# Reviewing a minibinder for a hydrophobic surface with a charged rim

The site posed a problem of mixed chemistry: a binder had to cover hydrophobic side chains on a strand and its flanking helices while accommodating aspartates on one side and a lysine-rich helix on the other. The target was a dinitrogenase iron-molybdenum cofactor biosynthesis domain-containing protein from Methanobacterium, possibly a single domain of it.

Target sequence: MSIKVAVASSDGKYINQHFGMASQFLIFQLNDDGTHKFLELRENKPACGVDGHSATSMEDSVKLIADCQVVIASQIGPGAIDILLENNIDPYIAPTFIEDALEKMVEIRKKKND

Starting binder, 64 residues: QSSSEVYVEAMAKLEELMKELDKIKSPEERKKFKEAMAEYFEKFFKEKGKKRLYYIFLFYILLN

Computed backbone of the complex, before any changes:
Amino acid sequence: MSIKVAVASSDGKYINQHFGMASQFLIFQLNDDGTHKFLELRENKPACGVDGHSATSMEDSVKLIADCQVVIASQIGPGAIDILLENNIDPYIAPTFIEDALEKMVEIRKKKND
Amino acid sequence: QSSSEVYVEAMAKLEELMKELDKIKSPEERKKFKEAMAEYFEKFFKEKGKKRLYYIFLFYILLN
Repeated sequence: MSIKVAVASSDGKYINQHFGMASQFLIFQLNDDGTHKFLELRENKPACGVDGHSATSMEDSVKLIADCQVVIASQIGPGAIDILLENNIDPYIAPTFIEDALEKMVEIRKKKND
Repeated sequence: QSSSEVYVEAMAKLEELMKELDKIKSPEERKKFKEAMAEYFEKFFKEKGKKRLYYIFLFYILLN
């Protein structure tokens, strides 16, 4: 069984974006055998706010990654924790290289399944 | 207590413990300290009925 993992990264190498401010998410497939595969980039397009400033809403980000079981960002605020969990998206914090975070995610998934 | 409230409390403790971990130079002693941190948060989240949050903290501990 594979899962989808959303990663908040602007450069495709390092997890460098805060979940609430992420301009894009890189989507990976993480397989039970510990391998992973890059699937696509999803852009988080700003919408005009009531007072005219550009904003990426929490709801927009959750909707964009709603098919993912996991999200990894450099930071995730407490308000986002409640919303992500309610939408069955498990949040993780890893200001590090994407490859290292995905390898560790395999380890965490084994511990959750045991 | 809400998941966000439990998360905030746990993050404050994590920051405190990470400062103590930074003072430890021996790889063996760092590993022992990280194992103790993981045990602390596992018990903490079990008592709060928020086991899903434990894995956020375990993941962070194992990365550092």

Binding was never measured; every structure and outcome here is a computed prediction.

At the start, the binder's first helix lay against target Pro78, Ile81 and Asp82, while its third covered Leu85, the strand from Asp90 to Ala94 and the helix bearing Lys104 and Ile108. A script chose each trial's changes and applied them to the template, the best design so far, against which the result was judged.

## Trial 1: Y7V/Y60W

Binding under Y7V/Y60W was predicted to be impaired, and the template was kept. Binder Tyr7 had hydrogen-bonded to the backbone of target Ile76 and rested on Pro78 and Ile81; valine reached only Ile81. Binder Trp60 spread from target Ile93 onto Ala94 and Pro95, but the added coverage apparently did not offset the loss.

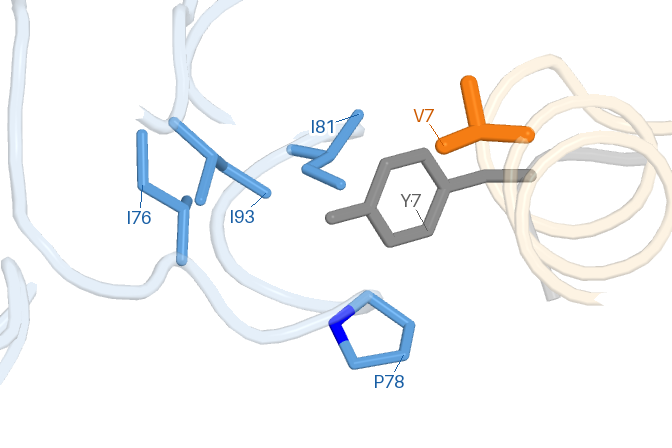
Y7V near target Ile76, Pro78 and Ile81, with the old side chain gray, the new one orange and target residues blue. Each close-up shows one of several predicted models, with close polar atoms joined by dashes; some don't hold up in repeat predictions, and the text doesn't count them.

## Trial 2: R52M/F59N

With R52M/F59N introduced, the computed verdict was severe impairment, and the pair was dropped. Binder Arg52 had formed a salt bridge with target Asp90 and a hydrogen bond to the Leu85 backbone. Binder Phe59 had filled a largely hydrophobic pocket that included target Ile72, Tyr92, Met105 and Ile108. The variant could not be placed reliably, so its contacts were unknown, although a small polar asparagine would be expected to suit that pocket poorly.

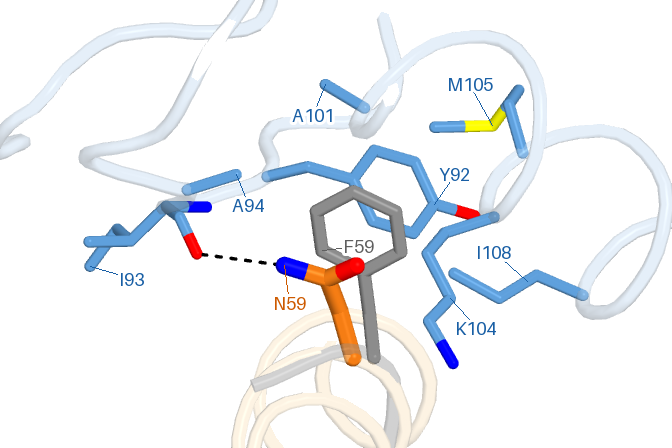
F59N with target Tyr92, Ala94, Met105 and Ile108.

## Trial 3: Y55V/L62R

Y55V/L62R was predicted to strongly disfavor complex formation and was discarded. Binder Tyr55 had spanned target Tyr92, Ile108, Lys111 and Lys112, whereas valine touched only Tyr92. Binder Arg62 kept leucine's contact with target Lys104 but put positive charge near Lys111. Lost packing and repulsion may both have contributed.

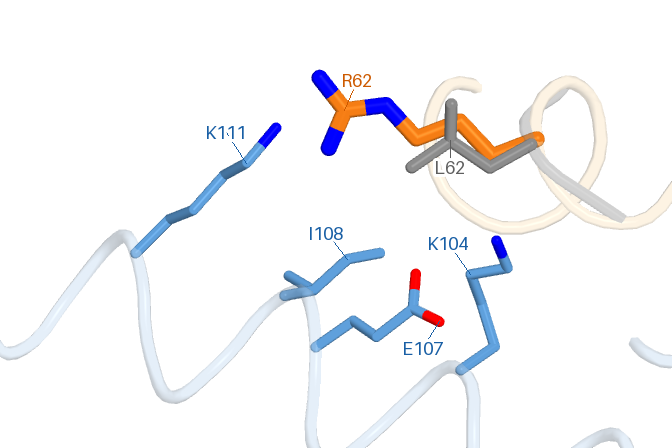
L62R with target Lys104, Glu107 and Lys111.

## Trial 4: S4N/L62E

Under S4N/L62E, predicted binding was improved, and this design became the template. Binder Glu62 still lay against target Lys104 and added salt bridges to it and Lys111, despite the nearby Glu107. Binder Asn4 stayed on target Pro78 but lost serine's hydrogen bonds to Asp82. Charge pairing was a plausible explanation, though neither change was tested alone.

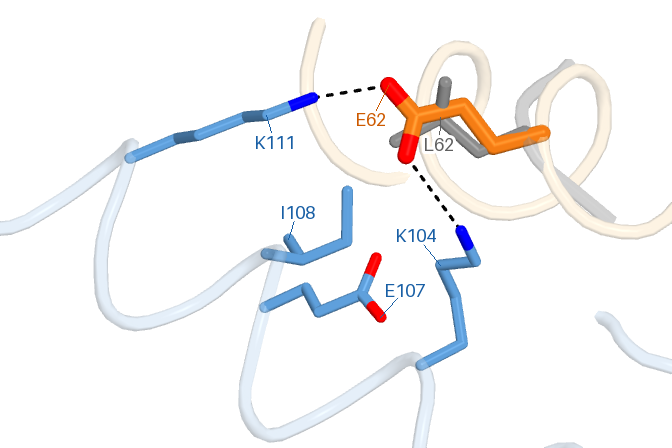
L62E with target Lys104, Glu107 and Lys111.

## Trial 5: L58Y/L63S

When L58Y/L63S was introduced, the modelled verdict was a large impairment, so the template stood. Binder Tyr58 extended from target Ile108 to Lys111. Binder Leu63 had packed against target Thr96 and Lys104, which serine only grazed. The end of the helix may have needed nonpolar bulk, but a cost from the tyrosine could not be excluded.

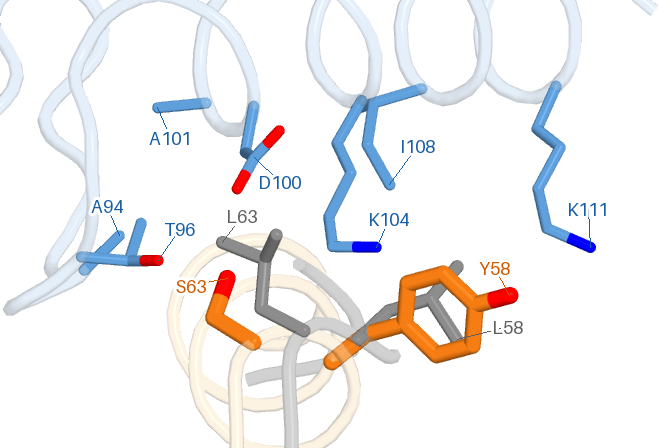
L58Y/L63S with target Thr96, Lys104, Ile108 and Lys111.

## Trial 6: N4S/E15K/K31E/I56V

N4S/E15K/K31E/I56V was predicted to favor complex formation, and all four changes entered the template. Restoring binder Ser4 recovered the hydrogen bonds to target Asp82. Binder Val56 kept isoleucine's contact with target Pro91 and exchanged Ile93 for Tyr92. Binder positions 15 and 31 had no persistent contact before or after. The recovered bonds offered the simplest reading, but their effect was not isolated.

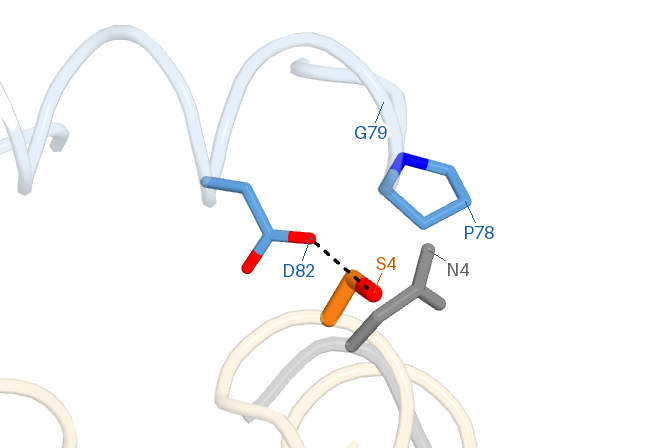
N4S with target Pro78, Gly79 and Asp82.

## Trial 7: R52Q/Y55Q/L58F/E62D

Computed binding under R52Q/Y55Q/L58F/E62D was greatly impaired, and nothing was retained. Binder Gln52 lost arginine's polar bonds to target Asp90 and Leu85, and Gln55 lost tyrosine's contacts with target Ile108 and Lys112. The shorter binder Asp62 paired with target Lys104 but no longer Lys111, while Phe58 stayed on target Ile108. Several losses probably added up.

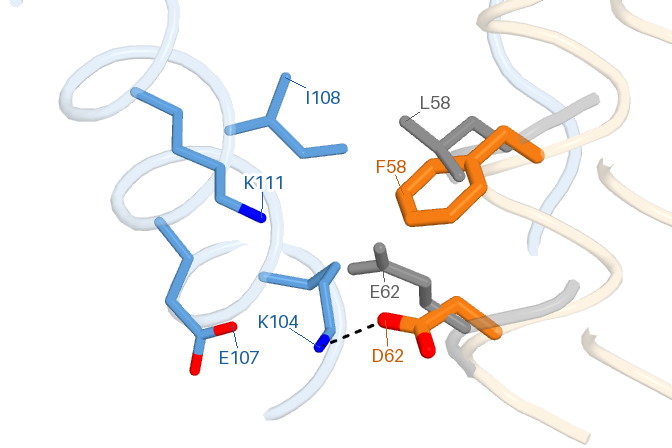
L58F/E62D with target Lys104, Glu107, Ile108 and Lys111.

## Trial 8: S4N/Y7M/R52F/Y55F

For S4N/Y7M/R52F/Y55F, the predicted verdict was severe impairment, and the set was rejected. Binder Asn4 gave up the hydrogen bonds to target Asp82, Met7 the bond to target Ile76, and Phe52 the polar links to target Leu85 and Asp90. Binder Phe55 traded target Tyr92 for Lys111. Much of the packing survived, suggesting that nonpolar contact could not replace these directional bonds.

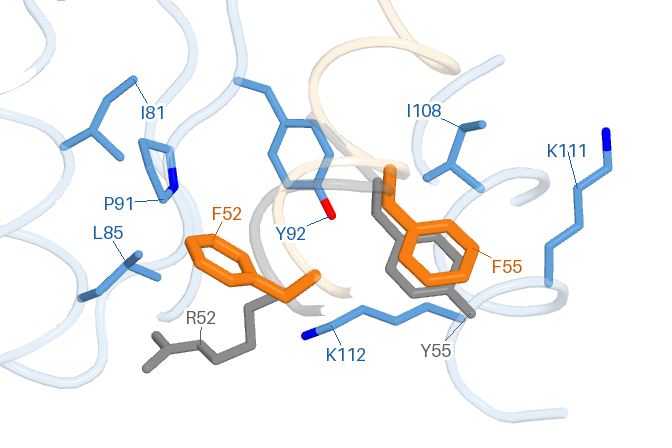
R52F/Y55F with target Leu85, Tyr92, Ile108 and Lys112.

## Trial 9: R52Y/L63A

In the prediction, R52Y/L63A strongly disfavored complex formation, leaving the template in place. Binder Tyr52 rested on target Leu85 without arginine's hydrogen bond or salt bridge. Binder Leu63 had covered target Ala94 and Lys104, while alanine merely brushed Ala94 and Thr96. Neighboring Glu62 also lost its bridge to target Lys104. Either change could have been costly.

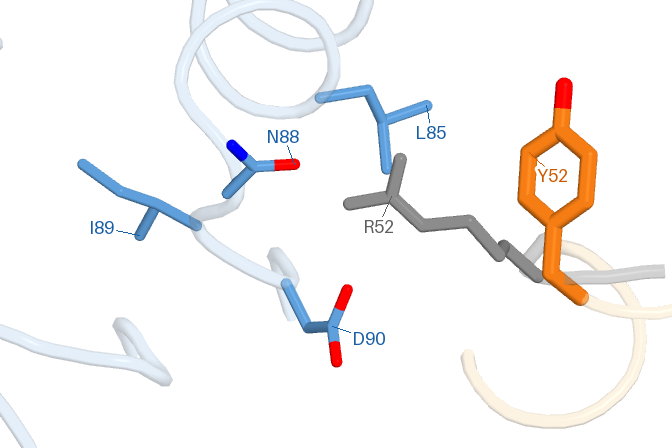
R52Y with target Leu85, Asn88 and Asp90.

## Trial 10: R52L/F59W

Binding under R52L/F59W was modelled as greatly impaired, and neither change was kept. Binder Leu52 left target Leu85 and Asp90 for Lys112. Binder Trp59 retained the pocket contacts except target Ile93, but Ser4 left target Pro78, and Tyr7 switched its hydrogen bond from target Ile76 to Pro91. The binder seemed to have shifted, whether from the bulkier ring or the missing arginine.

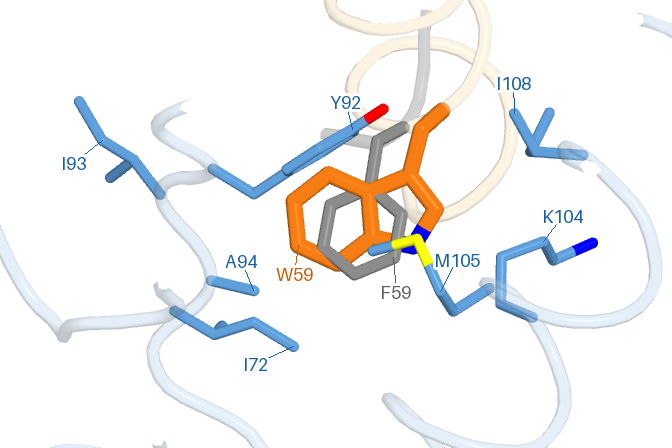
F59W with target Ile72, Tyr92, Met105 and Ile108.

## Trial 11: Y7F/Y55F

With Y7F/Y55F introduced, the computed verdict was essentially no change, and the template kept its tyrosines. Binder Phe7 lost the hydrogen bond to target Ile76 and the contact with Pro78, but still covered Ile81 and Ile93. Binder Phe55 lay along target Ile108, Lys111 and Lys112. The rings therefore appeared to matter more than the hydroxyls, and Y55F seemed an unlikely main cause of the decline in trial 8.

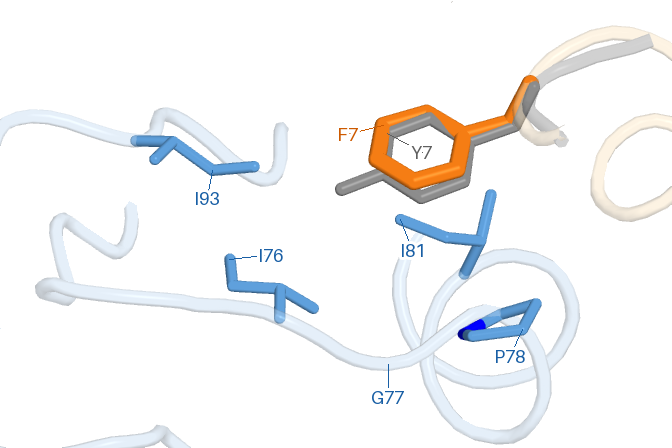
Y7F with target Ile76, Pro78, Ile81 and Ile93.

## Trial 12: K50N/N64Q

K50N/N64Q was computed to favor complex formation and became the template. Both binder positions lay in loops and had made no lasting target contact. Afterwards Asn50 only skimmed target Leu85, and Gln64 remained free. Binder Ser3 gained a backbone hydrogen bond to target Asp82, but the changed residues' own contacts did not explain the improvement.

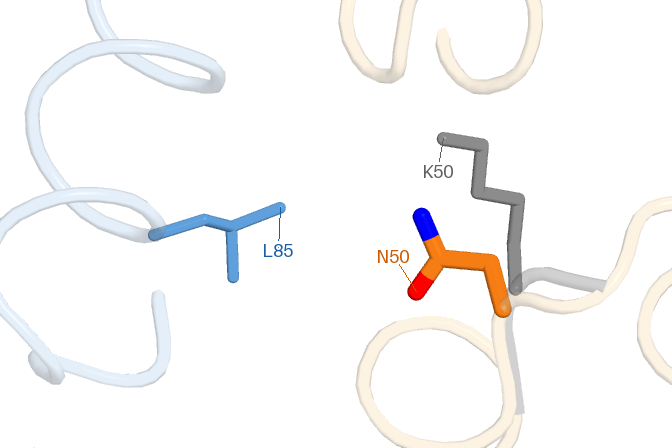
K50N with target Leu85.

## Trial 13: Y55E/F59V

Under Y55E/F59V, predicted binding was severely impaired, and the pair was discarded. Binder Val59 reached only target Tyr92 and Ile108, leaving most of phenylalanine's pocket unfilled. Binder Glu55 formed a salt bridge with target Lys112 but surrendered the ring's packing along that helix. The new charge pair was apparently poor compensation.

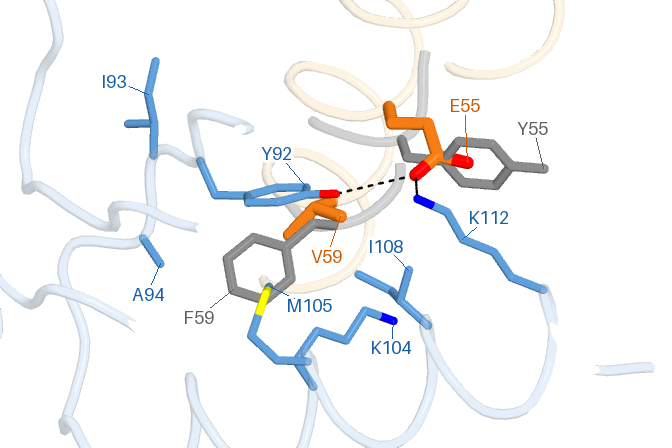
Y55E/F59V with target Tyr92, Met105, Ile108 and Lys112.

## Trial 14: V56I/E62I

When V56I/E62I was introduced, the modelled verdict was impairment, so the template stood. Binder Ile62 touched target Lys104 and Ile108 but could not form glutamate's salt bridges. Binder Ile56 exchanged target Tyr92 for Ile93. This fitted a preference for an acid at position 62, although the reversal at 56 may have contributed.

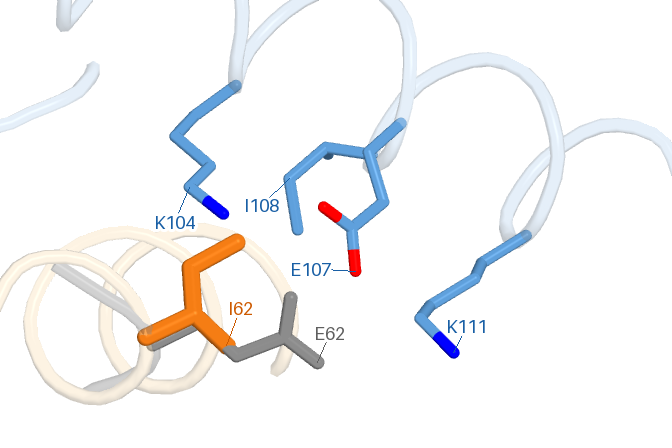
E62I with target Lys104, Ile108 and Lys111.

## Trial 15: F59V/E62K

F59V/E62K was predicted to disfavor complex formation and was not adopted. Binder Val59 again reached only target Tyr92 and Ile108, and Lys62 forfeited the bridges to target Lys104 and Lys111. The decline was milder than in trial 13, which shared F59V, suggesting that in this background Y55E cost more than E62K.

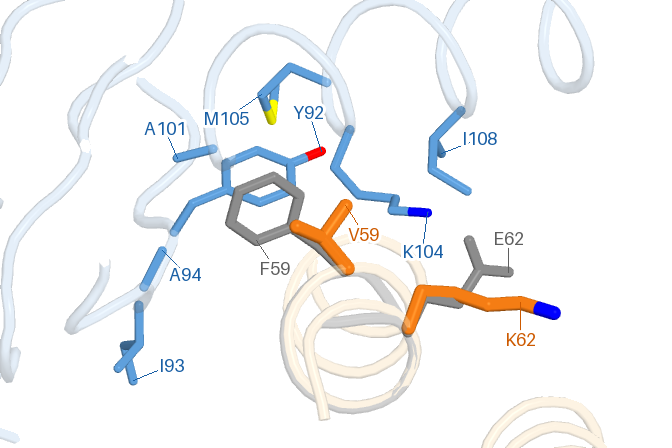
F59V/E62K with target Tyr92, Lys104, Met105 and Ile108.

## Trial 16: V8A/V56A

Predicted binding under V8A/V56A was roughly preserved, and the template was unchanged. Binder Ala8 still touched target Pro78, while Ala56 kept target Tyr92 and lost Pro91. The extra bulk of valine seemed dispensable at both positions.

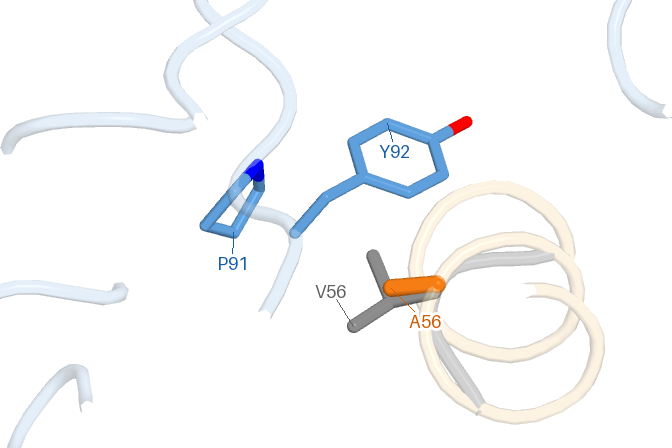
V56A with target Pro91 and Tyr92.

## Trial 17: L53D/Y60E

For L53D/Y60E, the computed verdict was severe impairment, and the changes were rejected. Binder Leu53 had covered target Leu85, and Tyr60 had covered target Ile93. No dependable arrangement emerged for the variant. Stripping water from carboxylates against these nonpolar side chains was a plausible cost.

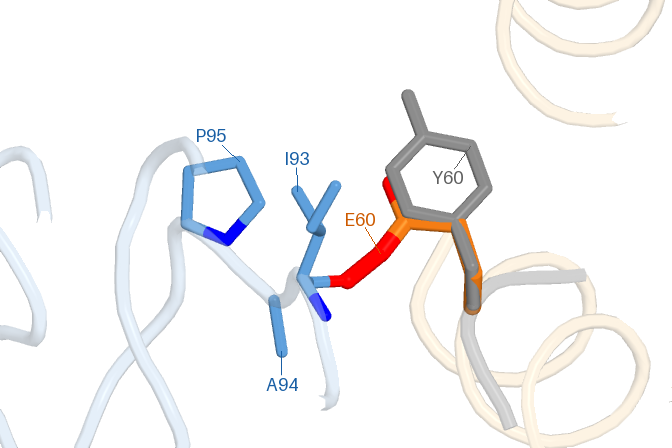
Y60E with target Ile93, Ala94 and Pro95.

## The resulting design

The best design was the template from trial 12, carrying E15K/K31E/K50N/I56V/L62E/N64Q relative to the start. It was predicted to bind far better than the starting binder, and its interface was modelled with confidence.

Final sequence: QSSSEVYVEAMAKLKELMKELDKIKSPEEREKFKEAMAEYFEKFFKEKGNKRLYYVFLFYIELQ

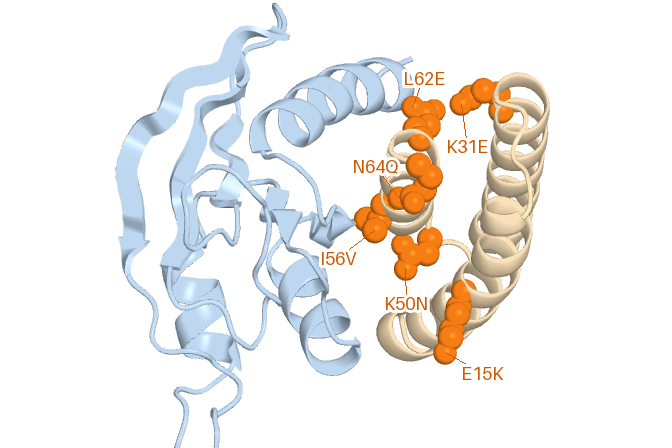
The whole final complex, with the target pale blue, the binder pale orange and side chains that differ from the start as orange spheres.

## What this target wants from a binder

Because changes always came in groups, preferences at single positions remained inferences. The predictions favored a hydrophobic center on the binder's third helix, with Phe59 in the pocket around target Tyr92, Met105 and Ile108, an aromatic ring at 55 along the target's lysine-rich helix, and leucine at 63. On the first helix they favored an aromatic ring at 7 over target Ile81 and Ile93. Phenylalanine served about as well as tyrosine at 7 and 55, and alanine was tolerated at 8 and 56.

At the rim, the predictions favored matched polar partners: binder Arg52 for target Asp90 and the Leu85 backbone, binder Glu62 for target Lys104 and Lys111, and, less certainly, binder Ser4 for target Asp82. They argued against replacing binder Arg52 or Phe59, removing the rings at 7 or 55, shrinking Leu63, putting positive charge at 62, or placing acids at both 53 and 60.